Interviewer: The target is a helix-turn-helix domain-containing protein from Actinomycetes.

Target sequence: MTTAMEGLLAEVRRARELTTGPTAREIRRAAGLTQERLAAALGVDRTTLARWEAGTSRPRPAELATWVDLLDALRQEVA

Starting binder sequence: SREELLEEIEELDEEYEEHRRETTRHIRRLVREYRRKRAEGEGDGEAAAEAKELAFIIRVNRRSLRRYYRRYRRLRAALVAAAA

Computed backbone of the complex, before any changes:
């Protein structure tokens, strides 16, 4: 397994960990942000974010990357 | 096949360019809002706090785009090598 492949797998695990189940919602709430404010920060509609958190819609790969990076940044600020 | 890998590269390039354009547009909107709140924040503590929040959000979006570009470049290089 190449070093580039290892990096991609780590990014997939990070994305799955942050956005699976209630984890994304818990990070957002711990940061004190409404769905509306976080959606504005991501540049998406509130209902889109609500569906992502509920697991009833999947972000496109680029949207997922931005969401994961923002969640990770918020988690580090709260910790 | 080689032909399939070349098609994947084209799709990857298009997806990256779309994301770059969308994110750049979003950042420009955030910067305009930041500037407005920064100007209001002289003498208004709530607007100043909102400006600081916007500055953080702008920084995260810019860093995320740079990170996405690096991942895109790594994946693209791997596909080019596999297609050779």
């Amino acid at each position: 397994m190449t070093t580039a492949m290892e990096g991609l797998l780590a990014e997939v695990r990070r994305a799955r960990e942050l956005t699976t189940g209630p984890t994304a919602r818990e990070i957002r709430r711990a940061a004190g942000l409404t769905q509306e404010r976080l959606a504005a920060a991501l540049g998406v509609d509130r209902t889109t974010l609500a569906r992502w958190e509920a697991g009833t819609s999947r972000p496109r790969p680029a949207e997922l990357a931005t969401w994961v990076d923002l969640l990770d940044a918020l988690r580090q600020e709260v910790a | 096949s080689r032909e399939e890998l070349l098609e994947e590269i084209e799709e990857l390039d298009e997806e990256y360019e779309e994301h770059r354009r969308e994110t750049t547009r979003h950042i420009r909107r955030l910067v305009r809002e930041y500037r407005r709140k920064r100007a209001e924040g002289e003498g208004d503590g709530e607007a100043a706090a909102e400006a600081k929040e916007l500055a953080f959000i702008i920084r995260v979006n810019r860093r995320s785009l740079r990170r996405y570009y690096r991942r895109y470049r790594r994946l693209r290089a791997a596909l080019v090598a596999a297609a050779a």

All structures here are computed models of the binder with its target, and the binding outcomes are predicted from them rather than measured.

What happens when the first round changes the binder's glutamate 18 to glutamine and histidine 19 to tyrosine?

Designer: Predicted affinity falls steeply. In the starting binder's first helix, Glu18 forms a salt bridge with target Arg60, and His19 rests against target Ala62. Glutamine removes the charge and tyrosine adds bulk, but the variant cannot be placed reliably, and either swap could be responsible.

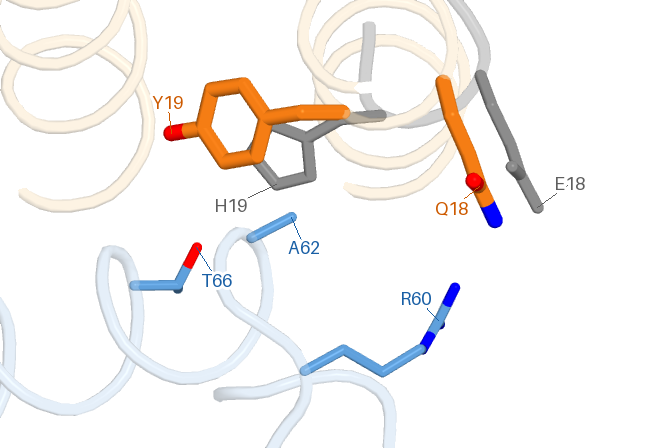
Glutamate 18 to glutamine and histidine 19 to tyrosine, with old side chains in gray, new ones in orange, and target Arg60, Ala62 and Thr66 in blue. Throughout, dashed lines are the polar contacts of just the one model drawn; some don't hold up in repeat predictions, and the text doesn't count them.

Interviewer: What about histidine 26 to asparagine with alanine 78 to isoleucine?

Designer: This is expected to be a weaker binder than the start. Binder His26 hydrogen-bonds to the backbone of target Ala41 and Gly43 and lies against Leu42 and Gly43, while binder Ala78 has no steady contact. The shorter asparagine may not reach that backbone, though the new contacts are uncertain.

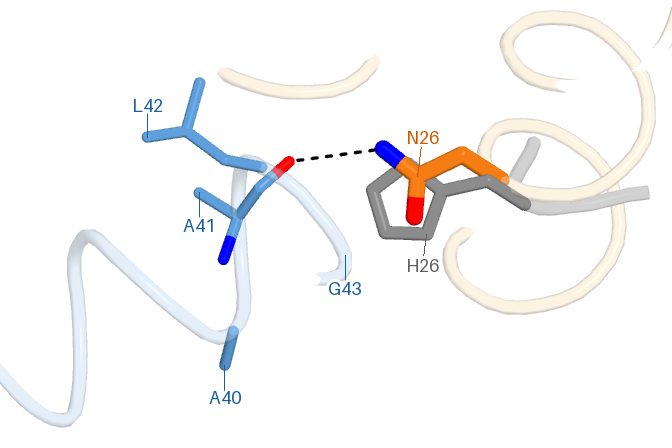
Histidine 26 to asparagine, beside target Ala40, Ala41, Leu42 and Gly43.

Interviewer: And histidine 19 to arginine, on its own?

Designer: The modelled interface deteriorates sharply. A compact ring against target Ala62 becomes a long, charged chain, and no dependable binding arrangement emerges. I infer that this spot suits histidine's size and shape.

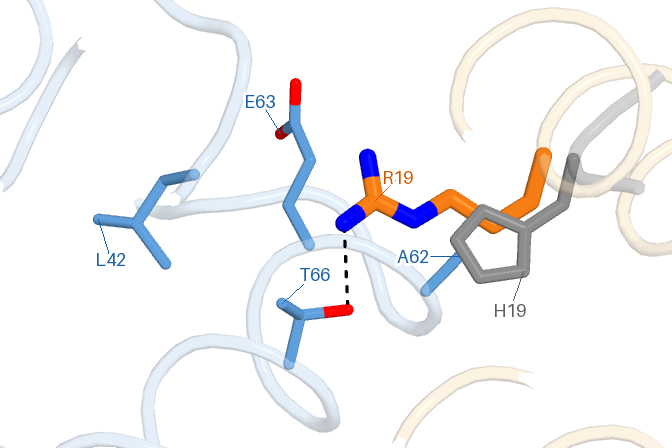
Histidine 19 to arginine, near target Leu42, Ala62, Glu63 and Thr66.

Interviewer: On the binder's second helix, how does arginine 71 to isoleucine fare?

Designer: Predicted affinity drops far below that of the start. Binder Arg71 lies against target Glu11 and forms a salt bridge with it, despite the like charge of target Arg14 nearby. Isoleucine's placement is unclear, but it cannot pair with an acid, which probably explains the loss.

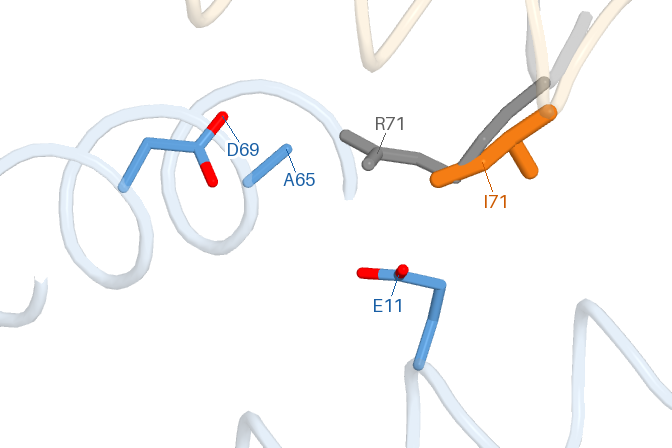
Arginine 71 to isoleucine, with target Glu11, Ala65 and Asp69.

Interviewer: Suppose histidine 19 to tyrosine is combined with histidine 26 to asparagine.

Designer: The modelled interface deteriorates. The pair replaces both the ring that meets target Ala62 and the ring that bonds to the backbone of target Ala41 and Gly43. The resulting complex is uncertain, and I cannot divide the cost between the swaps.

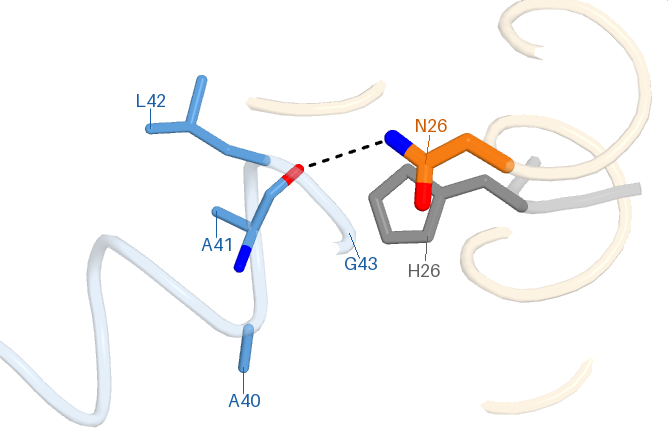
Histidine 26 to asparagine, shown with the target stretch from Ala40 to Gly43.

Interviewer: What does tyrosine 68 to aspartate do?

Designer: It is expected to make a much weaker binder. Tyr68, on the binder's second helix, covers target Ala62 and Ala65. The variant has no clear docking position, plausibly because a short, charged side chain that prefers water is a poor partner for those methyl groups.

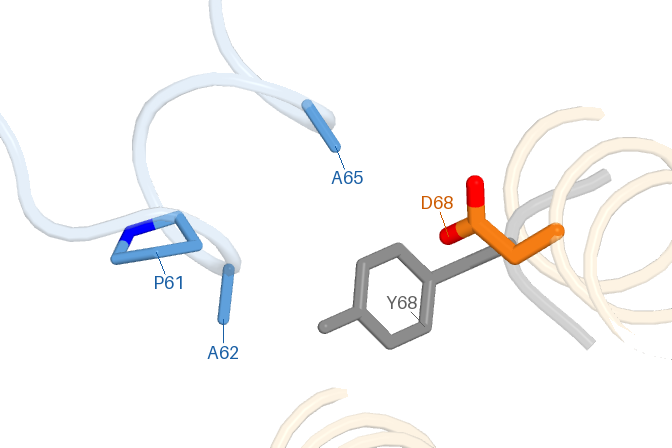
Tyrosine 68 to aspartate, near target Pro61, Ala62 and Ala65.

Interviewer: How about histidine 19 to methionine?

Designer: Predicted affinity falls, so the start remains the best design so far. Methionine could in principle offer target Ala62 a nonpolar surface, yet the model gives it no trustworthy placement. That suggests a flexible, greasy chain does not reproduce the fit of the histidine ring.

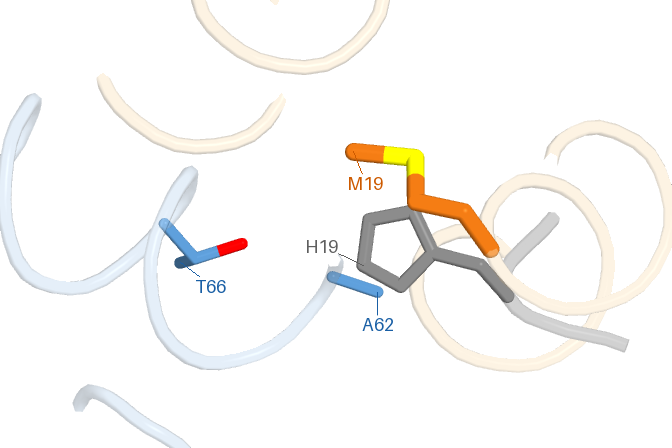
Histidine 19 to methionine, beside target Ala62 and Thr66.

Interviewer: What comes of alanine 78 to isoleucine by itself?

Designer: Predicted affinity rises greatly, and this becomes the best design so far. Where alanine had no steady partner, Ile78, near the end of the binder's second helix, reaches target Ala4 and Met5. Binder Leu75 also gains contact with target Leu8, and binder Arg67 gains a salt bridge to target Glu11, while binder Glu22 loses its bridge to target Arg60.

The larger branched side chain seems to extend the interface onto a nonpolar patch of the target's first helix. Since this swap was also in round two, the loss there points to asparagine at binder position 26.

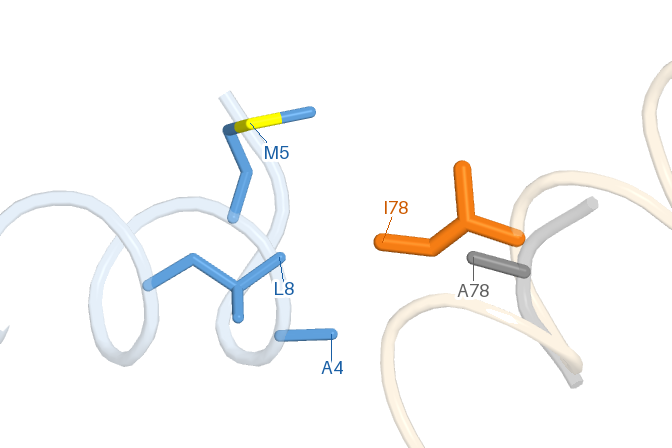
Alanine 78 to isoleucine, with target Ala4, Met5 and Leu8.

Interviewer: With Ile78 carried forward, what does histidine 19 to tyrosine give?

Designer: A much weaker binder is expected. The contact between binder His19 and target Ala62 gives way to an arrangement the model cannot settle. Here tyrosine is the only change, so an aromatic ring alone appears insufficient, and this one may be too large.

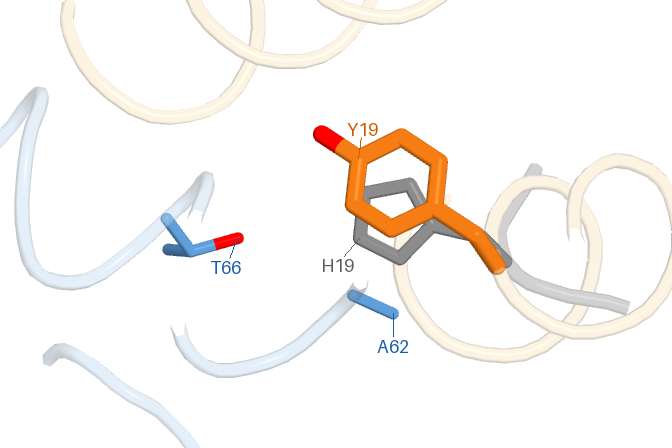
Histidine 19 to tyrosine, next to target Ala62 and Thr66.

Interviewer: And arginine 36 to glutamate?

Designer: Predicted affinity is essentially unchanged, and the swap is not kept. Neither side chain at this position on the binder's first helix makes a lasting contact with the target, which is probably why reversing the charge matters so little.

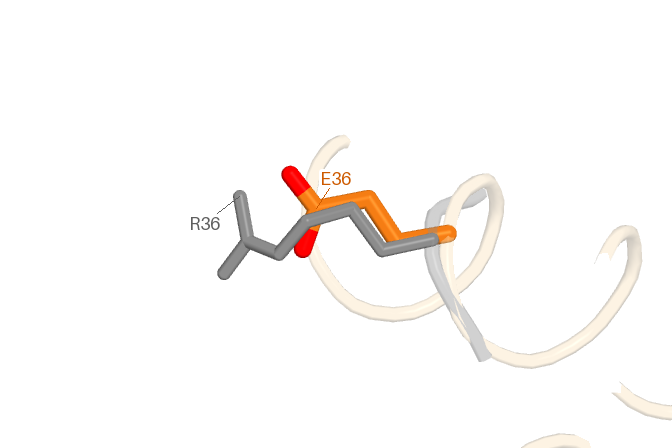
Arginine 36 to glutamate, with no target residue close enough to be drawn.

Interviewer: This round pairs leucine 30 to arginine with serine 64 to histidine. What follows?

Designer: The modelled interface deteriorates badly. Binder Leu30 only grazes target Ala41, whereas Arg30 hydrogen-bonds to the backbone of target Ala40. Binder Ser64 touches and hydrogen-bonds to target Asp69, whereas His64 lies against target Ala65, Thr66 and Asp69 and bonds to Thr66 and Asp69. Binder His19 also gains a hydrogen bond to target Thr66.

However, binder His26 loses its contacts with target Leu42 and Gly43, including the Gly43 backbone bond, and binder Arg71 comes close to the like charge of target Arg14. The bulkier side chains may shift the binder away from that loop, at a cost the new bonds do not repay. Neither swap can be singled out.

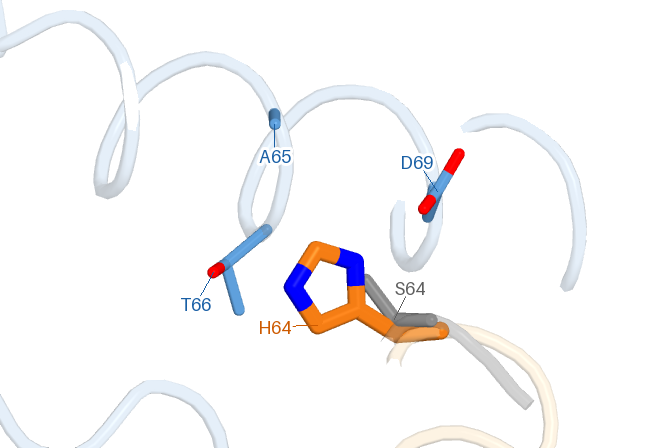
Serine 64 to histidine, with target Ala65, Thr66 and Asp69.

Interviewer: What about valine 60 to tyrosine plus arginine 67 to histidine?

Designer: Predicted affinity falls a long way. Binder Val60 nestles against target Leu70 and Ala73, and binder Arg67 forms salt bridges with target Glu11 and Asp69. Tyrosine might crowd the first site, and the shorter, mostly neutral histidine might lose the bridges, but the variant's position is too doubtful to tell.

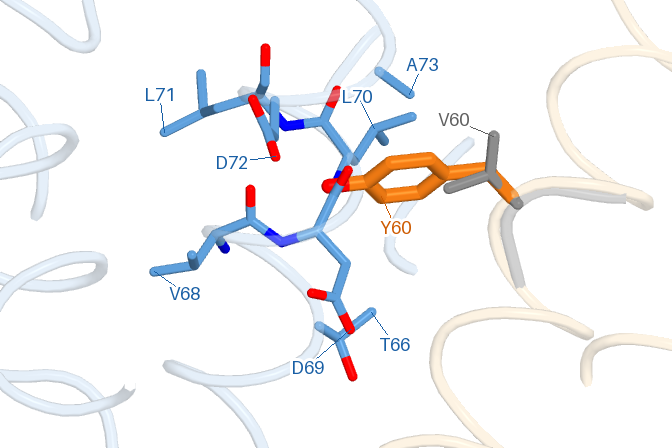
Valine 60 to tyrosine, with the variant laid onto the earlier design's pose, near target Asp69, Leu70 and Ala73.

Interviewer: And arginine 63 to methionine together with arginine 67 to alanine?

Designer: That is expected to be a far weaker binder. Binder Arg63 only brushes target Ala73, while binder Arg67 pairs with target Glu11 and Asp69. Losing those bridges is a plausible cause, although the swaps are not separated and the new contacts are unresolved.

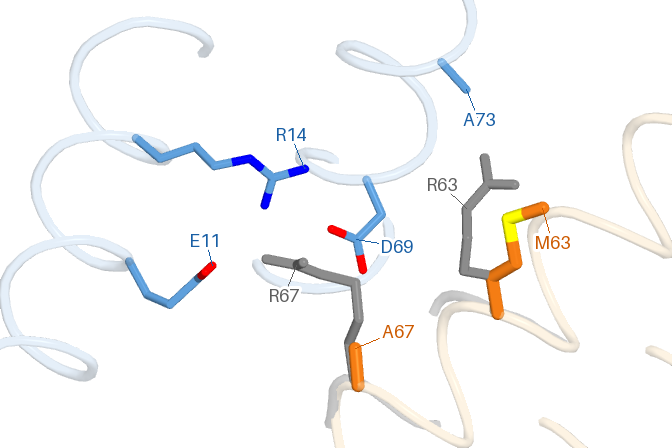
Arginine 63 to methionine and arginine 67 to alanine, laid onto the earlier design's pose, with target Glu11, Arg14, Asp69 and Ala73.

Interviewer: How do leucine 30 to methionine and arginine 73 to leucine fare?

Designer: The modelled interface improves, and both join Ile78 in the best design so far. Binder Met30 skims target Ala41 just as leucine did, and binder position 73 has no steady target contact before or after. Elsewhere, binder His26 gains a hydrogen bond to the backbone of target Ala40. That may reflect better seating, but the swapped residues' own contacts do not explain the gain, and neither can take the credit alone.

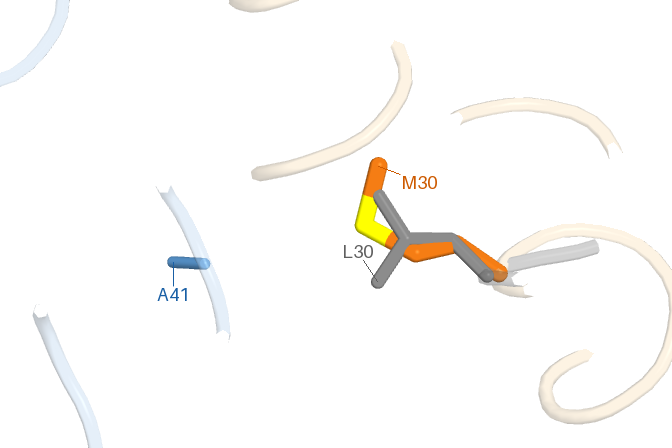
Leucine 30 to methionine, beside target Ala41.

Interviewer: From that design, what does arginine 67 to glutamate do?

Designer: Predicted affinity plunges. Binder Arg67 bridges target Glu11 and Asp69 while sitting near target Arg14. Glutamate might seem a partner for Arg14, but no convincing complex results. It probably trades attraction to the target's acids for repulsion.

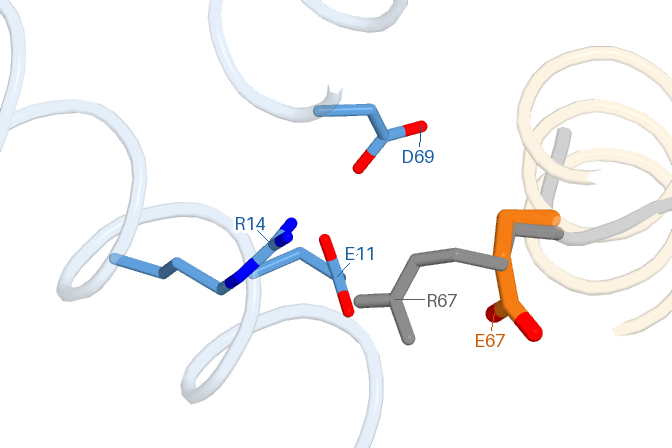
Arginine 67 to glutamate, laid onto the earlier design's pose, among target Glu11, Arg14 and Asp69.

Interviewer: And arginine 67 to aspartate?

Designer: Again, a much weaker binder is expected. The shorter acid cannot replace the bridges to target Glu11 and Asp69 either, and its placement is also uncertain. Together, the swaps at this position suggest a need for both positive charge and reach.

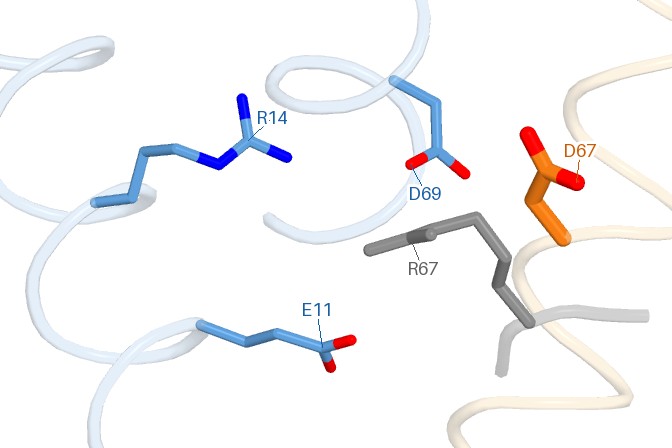
Arginine 67 to aspartate, among target Glu11, Arg14 and Asp69.

Interviewer: What happens with histidine 19 to glutamine and phenylalanine 56 to tyrosine?

Designer: The modelled interface deteriorates severely. Binder His19 meets target Ala62, and binder Phe56 by now sits against target Ala73 and Leu74. Glutamine gives up the ring, and tyrosine brings a hydroxyl toward a nonpolar patch. Either could hurt, and there is no reliable structure to distinguish them.

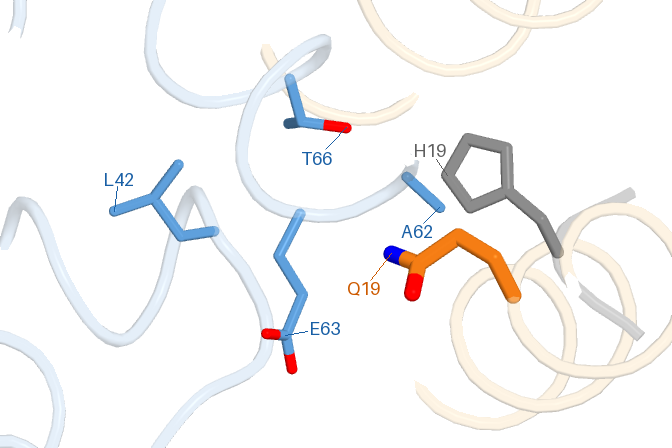
Histidine 19 to glutamine, near target Leu42, Ala62, Glu63 and Thr66.

Interviewer: How does serine 64 to arginine turn out?

Designer: Predicted affinity falls sharply. Binder Ser64 sits against target Asp69 and hydrogen-bonds to it. Arginine could in principle pair with that acid, but the model finds no secure fit. Histidine here was also part of a large loss, so I suspect there is room only for a small side chain.

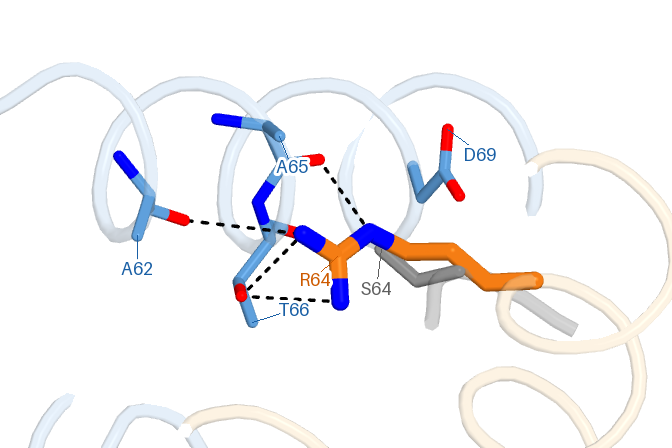
Serine 64 to arginine, with target Ala62, Ala65, Thr66 and Asp69.

Interviewer: Which design is best overall?

Designer: The one carrying leucine 30 to methionine, arginine 73 to leucine and alanine 78 to isoleucine. It is expected to be a much stronger binder than the start, and its interface is modelled with confidence.

Final sequence: SREELLEEIEELDEEYEEHRRETTRHIRRMVREYRRKRAEGEGDGEAAAEAKELAFIIRVNRRSLRRYYRRYLRLRAILVAAAA

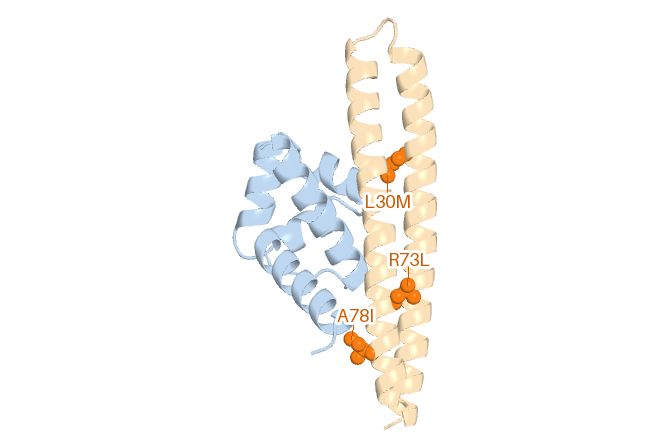
The whole final complex, with the target in pale blue, the binder in pale orange, and the changed side chains Met30, Leu73 and Ile78 as orange spheres.

Interviewer: So what does this target want from a binder?

Designer: The predictions favor nonpolar coverage of its helices. The clearest gain comes from a branched hydrophobic residue, binder Ile78, against target Ala4 and Met5, with binder Arg74 and Leu75 meeting target Leu8 nearby. Binder Phe56 and Val60 cover the patch formed by target Leu70, Ala73 and Leu74, and the ring of binder Tyr68 covers target Ala62 and Ala65.

They also favor closely fitted polar groups: binder His19 against target Ala62, binder His26 bonding to the backbone of target Ala40, Ala41 and Gly43, a small binder Ser64 at target Asp69, and a long, positive binder Arg67 between target Glu11 and Asp69. Binder Ile57 and Asn61 meet target Ala41, and binder Glu53 pairs with target Arg37, though no swap tests them.

The predictions argue against replacing either binder histidine, putting an acid at binder position 67 or 68, or adding bulk at 64, and, at least in the starting design, against isoleucine at 71. They favor extending the nonpolar interface while preserving the polar contacts at its center.